Target, an AraC family transcriptional regulator (possibly one domain of it): MINLDKLAEIFASGTYEIEDVYRLVIQPKSILREFTTVKHGFLFIIRGGARICVNGTVYELHPGSVFHAAPGMQLDSQVIGQSEFEYYSLFYRLDKLGDVNCTHECDSHFKLEPGANPRVIELLIMLHQNAHTSGGIGKLRIKELFLSIMHQVLIGCRYRESGSSPSKRVIEEAIAYINGHYMNPITLDELAELHAMSTKRFSYFFHKYTGFRPIDYVVNYRMERASDLLKAGNFPIRDIAVSVGYANPLYFSRLFKKKFGVSPSAYTHKLDNHIY

Starting binder, a 73-residue minibinder: MDEEKQKLIEKIQALLDILMKYYKEGKMTQEQAEKFFAIYWLANALMPSEEATKKTLKIILKRLEELKEEVEK

Folding the sequences together gives this model.
């Protein structure tokens, strides 16, 4: 069992550099055989699942899981289920001269189960977008985002160890429901009723645990799925709108522009130029 | 057993080794590394598979060759 406070102290007080942040989408049935890790790293599981074996220890990873490994470890991995396996990998380097005695947790392999948290996903997207930014201000932003991710992950783990609040479990279930049903109409009343809460209590706890009002989360999730489809480049805007739950493509386009700063069609042109 | 298939596997492994070296040396952009690891996962599944076809292995080889050229530019 990894010690959460010692892990937190390594990143709160230690010297380290975030080196690489990758987003990977791996096809079903893919495997990684006898892969030797090169750096300290975290994997943040977004979608799908995988089984990872490290020195005879088997980890089953699912959305919300966080996995960690140190350099020189041999991994055997296999995507499980029928869906693509999507994750962010984050690699870092510790300054061993200053913190050798404080690095025991980061020299091991382990899994954390903070639960699915859309704020962590949003922070990972931002971190990935900023990961190659040069200069001191850019490095500061990268560390700021990393520390925010770790804080959310560790708080999530702490709550689950303590037998977690029933309201937090309800919100985790509501997130899973939204992520599976976002293409259909979802109302606040429906979400609250499914979890035996008043709309006021549900909204309060949803915002407390996620940083979003429930319907704003639904809209945000739909817009993220729409941007994924636009990046694929093969779908008319009207079809994208319908596939993420909007019958009216003009209304969809207004919401999309509000989130991304540009219309869906302009977003496609921006992607074709490969310039951010 | 097929000589052509074995040749393809050997070429693929050689390219994976070269590209892994480039990755470790920091020569890949973020996008290039993402492409590399996606292909690496897939190639590891297919190379030992009796069900993998020569056509599929040729596609992987071509993608690895293209990536190597991108990294070396």
């Amino acid at each position: 069992m990894i010690n959460l406070d010692k892990l937190a102290e390594i990143f709160a007080s230690g010297t380290y550099e975030i080196e690489d942040v990758y987003r990977l989408v791996i096809q079903p049935k893919s495997i990684l055989r006898e892969f030797t890790t090169v750096k300290h790293g975290f994997l943040f599981i977004i979608r799908g699942g995988a089984r990872i074996c490290v020195n005879g220890t088997v980890y089953e990873l699912h959305p919300g899981s966080v996995f960690h490994a140190a350099p020189g470890m041999q991994l055997d991995s296999q995507v499980i289920g029928q869906s693509e396996f999507e994750y962010y990998s984050l690699f870092y380097r510790l300054d061993k001269l200053g913190d050798v005695n404080c690095t025991h947790e980061c020299d091991s392999h382990f899994k954390l189960e903070p639960g699915a948290n859309p704020r962590v996903i949003e922070l990972l997207i931002m971190l990935h977008q900023n990961a190659h930014t040069s200069g001191g201000i850019g490095k500061l932003r990268i560390k700021e985002l990393f520390l925010s991710i770790m804080h959310q992950v560790l708080i999530g783990c702490r709550y689950r160890e303590s037998g977690s609040s029933p309201s937090k479990r309800v919100i985790e279930e509501a997130i899973a429901y939204i992520n599976g049903h976002y293409m259909n109409p979802i109302t606040l009343d429906e979400l609250a009723e499914l979890h035996a809460m008043s709309t006021k209590r549900f909204s309060y706890f949803f915002h407390k645990y996620t940083g979003f009002r429930p319907i704003d989360y639904v809209v945000n999730y739909r817009m993220e799925r729409a941007s994924d489809l636009l990046k694929a480049g093969n779908f008319p805007i009207r079809d994208i709108a319908v596939s993420v739950g909007y019958a009216n493509p003009l209304y969809f386009s207004r919401l999309f522009k509000k989130k991304f700063g540009v219309s869906p069609s302009a977003y496609t042109h921006k992607l074709d130029n490969h310039i951010y | 057993m097929d000589e052509e298939k074995q040749k393809l596997i050997e070429k693929i492994q050689a390219l994976l080794d070269i590209l892994m070296k480039y990755y470790k040396e920091g020569k890949m952009t973020q996008e290039q590394a993402e492409k590399f690891f996606a292909i690496y996962w897939l190639a590891n599944a297919l190379m030992p598979s009796e069900e993998a076809t020569k056509k599929t292995l040729k596609i992987i080889l071509k993608r690895l060759e293209e990536l190597k050229e991108e990294v070396e530019k």

The site centers on the target's strand residues from Asp20 to Ile26 and the stretch from Lys29 to Lys39. Around them lie Ser77, Val79, Phe85, Tyr87 and Phe91 on other strands, and His128, Ala131 and His132 at the end of a helix. The binder's second helix makes most of the contact, from Gln30 to Ala45, while its first helix contributes Met20 and Tyr23.

All structures and binding effects here come from computation, and none is an experimental result. Each round applies one or more swaps to the incumbent, the best design so far, and is judged against it.

## Round 1: E34W

The binder's Glu34, on the second helix, lies against the target's Tyr22, Arg23 and Leu24, and hydrogen-bonds to the Arg23 backbone and to His128. Tryptophan here is predicted to weaken binding greatly, so the starting design stays. The variant finds no reliable placement on the target. An indole is probably too bulky, and it cannot accept hydrogen bonds as a carboxylate does.

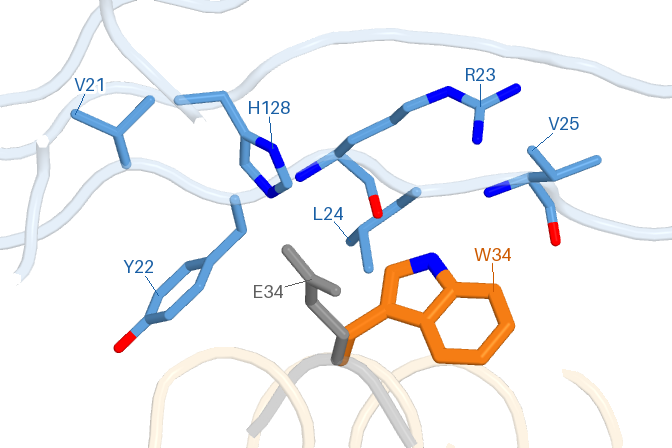
E34W overlaid on the incumbent's pose near target Tyr22, Arg23 and His128, with the old side chain gray, the new one orange and target residues blue. Dashes in these pictures mark polar contacts in a single prediction; the description keeps to bonds found in a majority of the models.

## Round 2: Q30K

Early in the second helix, the binder's Gln30 touches target Tyr22 and His128 and hydrogen-bonds to the backbones of Val21 and His128. The swap is predicted to weaken binding and is dropped. Lysine keeps the packing and the His128 backbone bond and reaches His132, but loses the Val21 bond. A long, positively charged side chain may sit poorly beside these histidines.

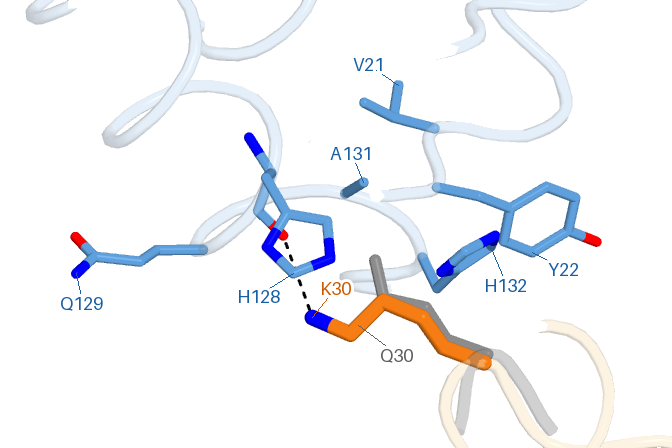
Q30K among target Val21, Tyr22, His128 and His132.

## Round 3: Y23V, K24Q, E34N

On the binder's first helix, Tyr23 rests on target Tyr22 and Lys24 grazes target Val38. Binder Glu34 bonds to the target's Arg23 backbone and His128. Predicted binding is far weaker with these swaps, and none is kept. No dependable pose emerges. Losing an aromatic ring or shortening and neutralizing Glu34 could each be costly, but the effects cannot be separated.

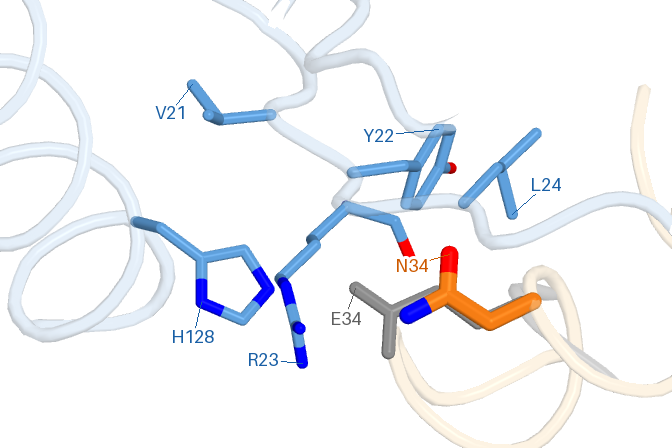
E34N overlaid on the incumbent's pose, with target Tyr22, Arg23 and His128.

## Round 4: M20Y, Q30F, A38S

Binder Met20 leans on target Phe35, binder Gln30 bonds to the target backbone at Val21 and His128, and binder Ala38 just brushes target Ile26. The combination is predicted to weaken binding severely and is discarded. Its position on the target is uncertain. The new rings may crowd the interface, though no single swap can be blamed.

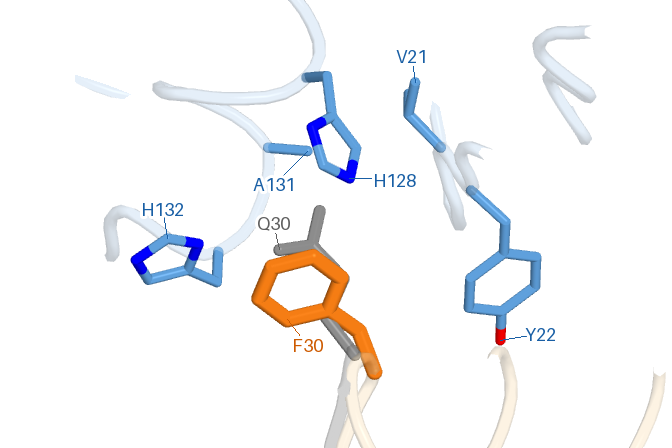
Q30F beside target Val21, Tyr22, His128 and His132.

## Round 5: Y23W

The binder's Tyr23 packs only against target Tyr22. Tryptophan is predicted to strengthen binding substantially, and this variant becomes the incumbent. Trp23 keeps the Tyr22 contact, adds a hydrogen bond to it, and extends to target Val38, Lys39 and Phe91. The larger ring system likely covers surface that tyrosine leaves open, while its NH offers a well-placed donor.

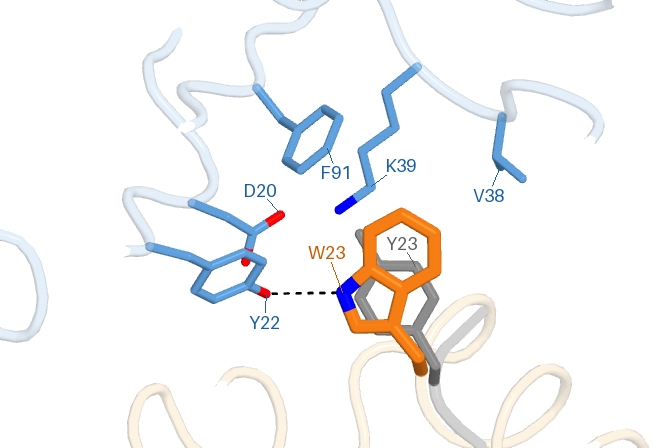
Y23W with target Tyr22, Val38, Lys39 and Phe91.

## Round 6: A33I

Ala33, on the binder's second helix, also sits against target Tyr22. Modelled binding weakens with isoleucine, so alanine stays. Ile33 still touches Tyr22, but binder Trp23 loses its hold on Tyr22 and Phe91 and meets target Phe35 instead. Small gains at binder Glu34 and Trp41 do not compensate. The branched side chain seems to push Trp23 out of place.

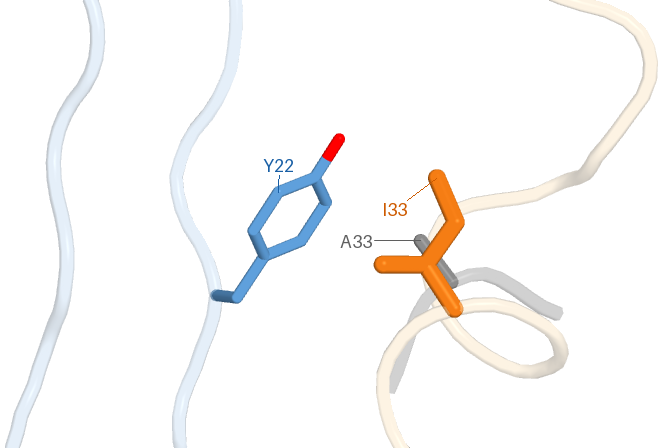
A33I next to target Tyr22.

## Round 7: W41V

The binder's Trp41 nestles among target Ile26, Ser30, Ile31, Leu32, Ser77, Val79 and Phe85, and hydrogen-bonds to Tyr87. Valine is predicted to weaken binding and is not adopted. It reaches only Ile26, and binder Met20 and Phe37 both lose touch with target Phe35. A small side chain presumably leaves this largely hydrophobic pocket unfilled and lets the binder shift.

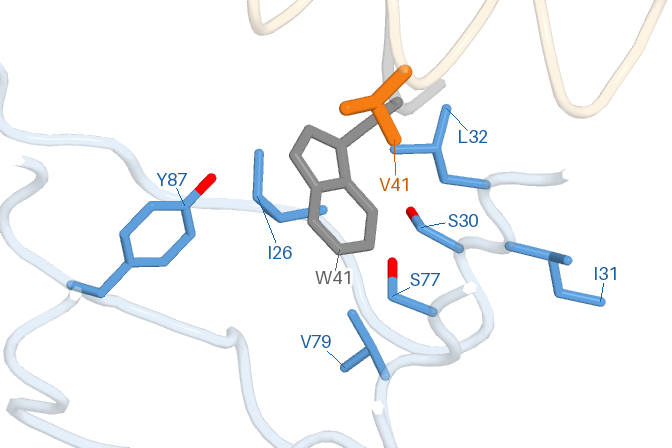
W41V with target Ile26, Ile31, Leu32, Val79 and Tyr87.

## Round 8: N44S

Late in the second helix, binder Asn44 hydrogen-bonds to the backbone of target Arg33. Serine leaves predicted binding about the same, and the incumbent keeps Asn44. Ser44 bonds to the target backbone at both Ile31 and Arg33 and touches Leu32, while binder Ala45 gains a backbone bond to Ile31. These additions bring no clear benefit, and the contacts do not show why.

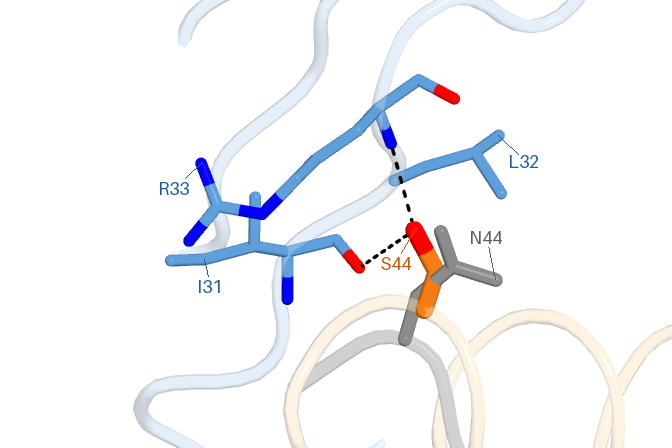
N44S along target Ile31, Leu32 and Arg33.

## Round 9: Q30Y, E31D, A38S

Binder Gln30 bonds to target Val21 and His128, its neighbor Glu31 has no lasting contact, and binder Ala38 lightly touches target Leu24 and Ile26. Together the swaps are predicted to weaken binding sharply, and the incumbent stands. No trustworthy pose results. As in round 4, an aromatic residue at position 30 comes paired with A38S, so either or both could be responsible, and E31D is not ruled out.

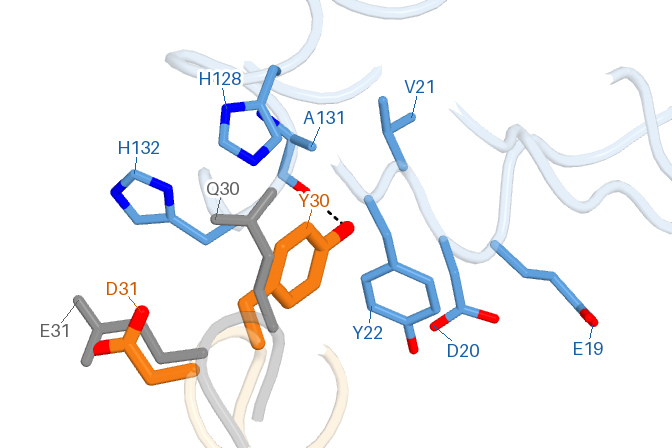
Q30Y and E31D near target Asp20, Val21, Tyr22 and His128.

## Round 10: E34D

In the incumbent, Glu34 packs against target Tyr22 and Leu24 and bonds to the Arg23 backbone and His128. Aspartate brings a large drop in predicted binding and is set aside. The variant cannot be placed with confidence. Since the charge is unchanged, reach is the likely issue: a carboxylate one carbon shorter may fail to bridge both partners.

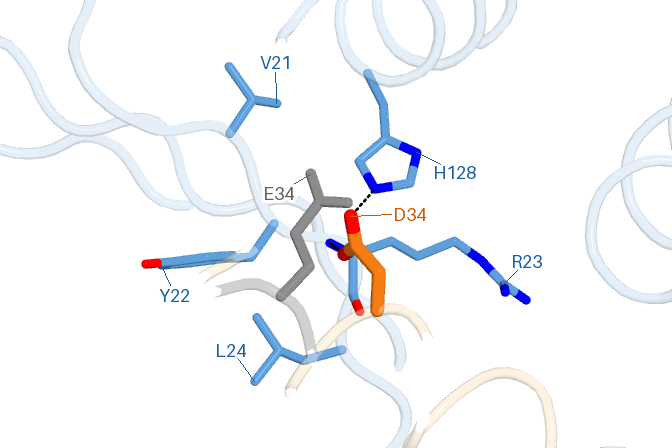
E34D with target Tyr22, Arg23, Leu24 and His128.

## Round 11: F37H

Midway along the second helix, binder Phe37 lies across target Tyr22, Leu24 and Phe35. Histidine is predicted to weaken binding, so phenylalanine remains. His37 holds Tyr22 and Leu24 but misses Phe35. Binder Gln30 also loses a bond to target His128, and binder Ala45 comes away from target Ser30. A smaller, more polar ring probably covers this hydrophobic patch less well.

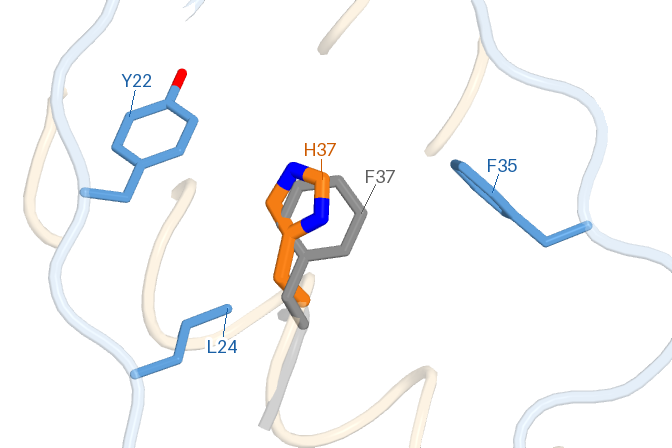
F37H against target Tyr22, Leu24 and Phe35.

## Round 12: E34R

This swap reverses the charge of binder Glu34, the partner of the target's Arg23 backbone and His128. Binding is predicted to be much weaker, and the incumbent is unchanged. Again there is no credible pose. Arginine is longer and donates hydrogen bonds where glutamate accepts them. With tryptophan and aspartate, it suggests that both length and chemistry matter here.

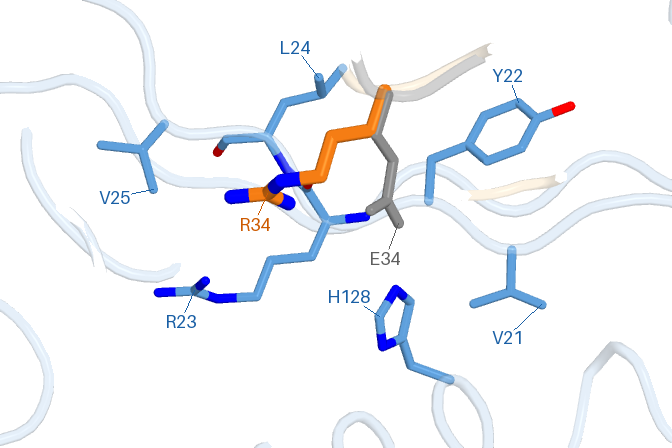
E34R overlaid on the incumbent's pose, with target Tyr22, Arg23, Leu24 and His128.

## Round 13: F37M

Methionine replaces binder Phe37, whose ring spans target Tyr22, Leu24 and Phe35. The prediction is for weaker binding, and the swap goes no further. Met37 retains only Leu24, though binder Glu34 picks up target Arg23 and binder Trp41 picks up target Ile31 and Gln78. Hydrophobicity alone seems insufficient: like histidine, methionine misses Phe35, which points to a need for a broad, nonpolar ring.

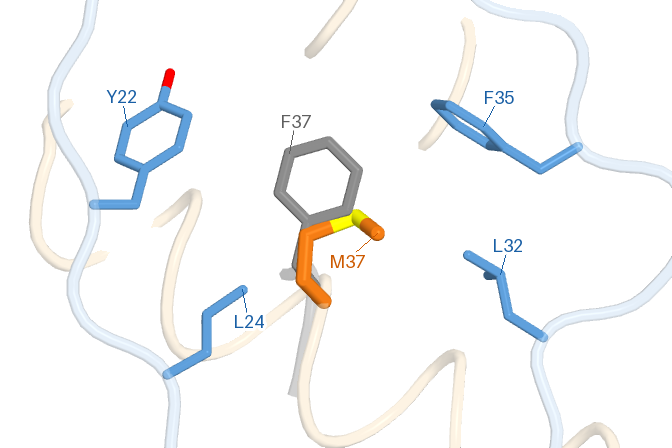
F37M with target Tyr22, Leu24, Leu32 and Phe35.

## Round 14: Q30T

Binder Gln30 packs with target Tyr22 and His128 and hydrogen-bonds to Val21 and His128. Threonine makes little difference to predicted binding, and the incumbent retains glutamine. Thr30 touches only Tyr22, while binder Glu34 gains contact with target Arg23 and binder Trp41 gains a backbone bond to target Ile31. Glutamine's hydrogen bonds thus look dispensable, so lysine's cost in round 2 more likely reflects its charge or length.

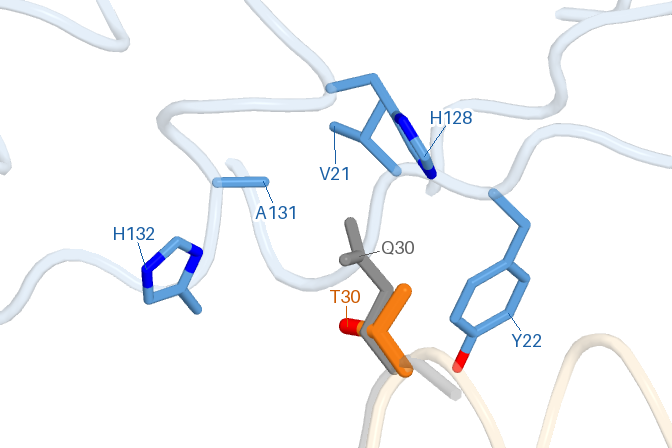
Q30T near target Val21, Tyr22 and His128.

## Round 15: W23M, Q30K, E31K

Binder Trp23 engages target Tyr22, Val38, Lys39 and Phe91, binder Gln30 bonds to target Val21 and His128, and binder Glu31 has no steady partner. This set is predicted to weaken binding markedly and is not carried forward. No convincing pose is found. It removes the tryptophan favored in round 5, repeats the lysine disfavored in round 2 and adds further positive charge, but each swap's share is unknown.

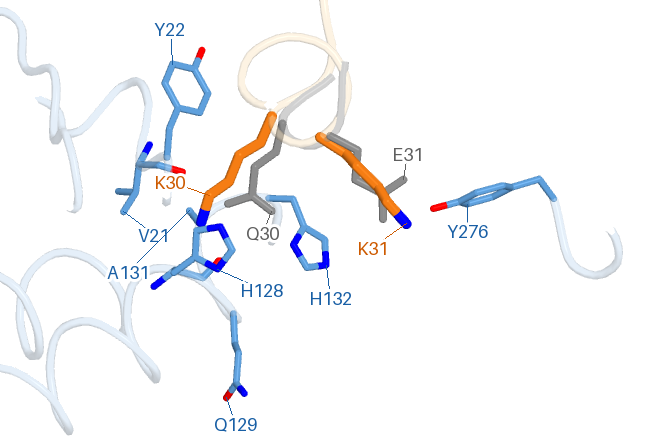
Q30K and E31K overlaid on the incumbent's pose, with target Tyr22, His128, His132 and Tyr276.

## Round 16: K24V, N44S, A45T

In the incumbent, Lys24 rests on target Val38, Asn44 bonds to the target's Arg33 backbone, and Ala45 touches target Ser30. These swaps are predicted to strengthen binding considerably, and the variant becomes the incumbent.

Binder Val24 keeps the Val38 contact. Ser44 bonds to target Ile31 and Arg33 and touches Leu32, while Thr45 stays on Ser30 and bonds to the Ile31 backbone through both its own backbone and its side chain. Short hydroxyl side chains plausibly suit this loop's exposed backbone, and valine may be a better nonpolar partner for Val38. Because N44S alone changes little in round 8, the gain probably involves K24V, A45T or the combination.

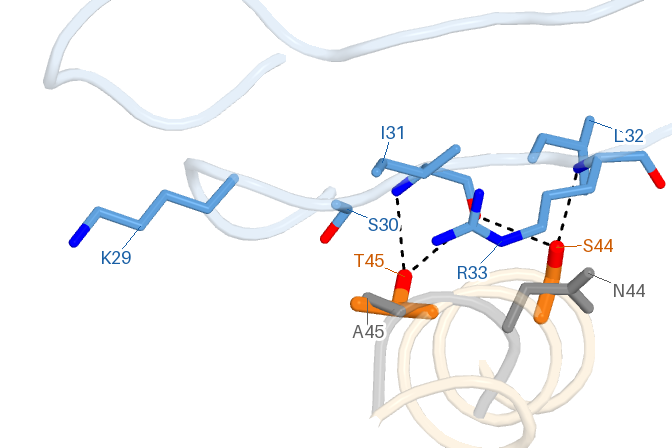
A45T and N44S along target Ser30, Ile31, Leu32 and Arg33.

## The resulting design

The best design overall carries Y23W, K24V, N44S and A45T: MDEEKQKLIEKIQALLDILMKYWVEGKMTQEQAEKFFAIYWLASTLMPSEEATKKTLKIILKRLEELKEEVEK

It is predicted to bind far more strongly than the starting design, with a confidently modelled interface.

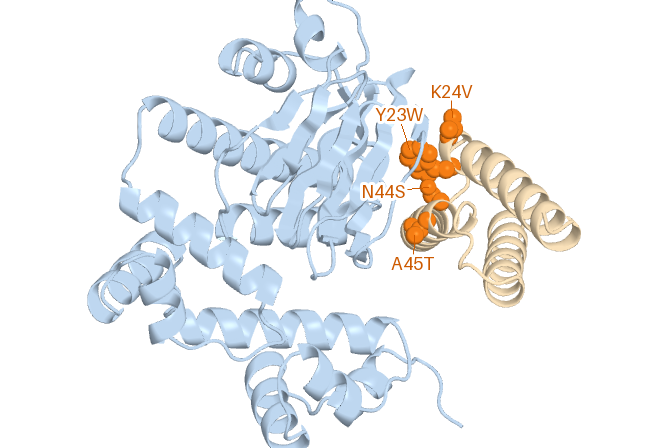
The whole final complex, with the target pale blue, the binder pale orange and the side chains that differ from the start as orange spheres.

## What this target wants

The predictions favor a second helix anchored by Glu34, Phe37 and Trp41. Binder position 34 is the least tolerant of those tested, apparently needing glutamate to join the target's Arg23 backbone and His128. Position 37 prefers phenylalanine over target Tyr22, Leu24 and Phe35, and position 41 a large aromatic in the pocket by target Ile26, Val79 and Tyr87. On the first helix, tryptophan at 23 is favored, with a small residue at 33 to leave it room.

Binder position 30 accepts glutamine or threonine, both neutral and polar. Val24, Ser44 and Thr45 are favored as a set, the latter two bonding to the target's loop backbone. Binder Met20 and Tyr40 also lie on target Phe35, but neither is tested alone.

The predictions argue against replacing Glu34, even with aspartate, and against shrinking Trp41, exchanging Phe37 for histidine or methionine, adding bulk at 33 or placing lysine at 30. Aromatics at 30 and serine at 38 are suspect, though they appear only together and alongside other swaps.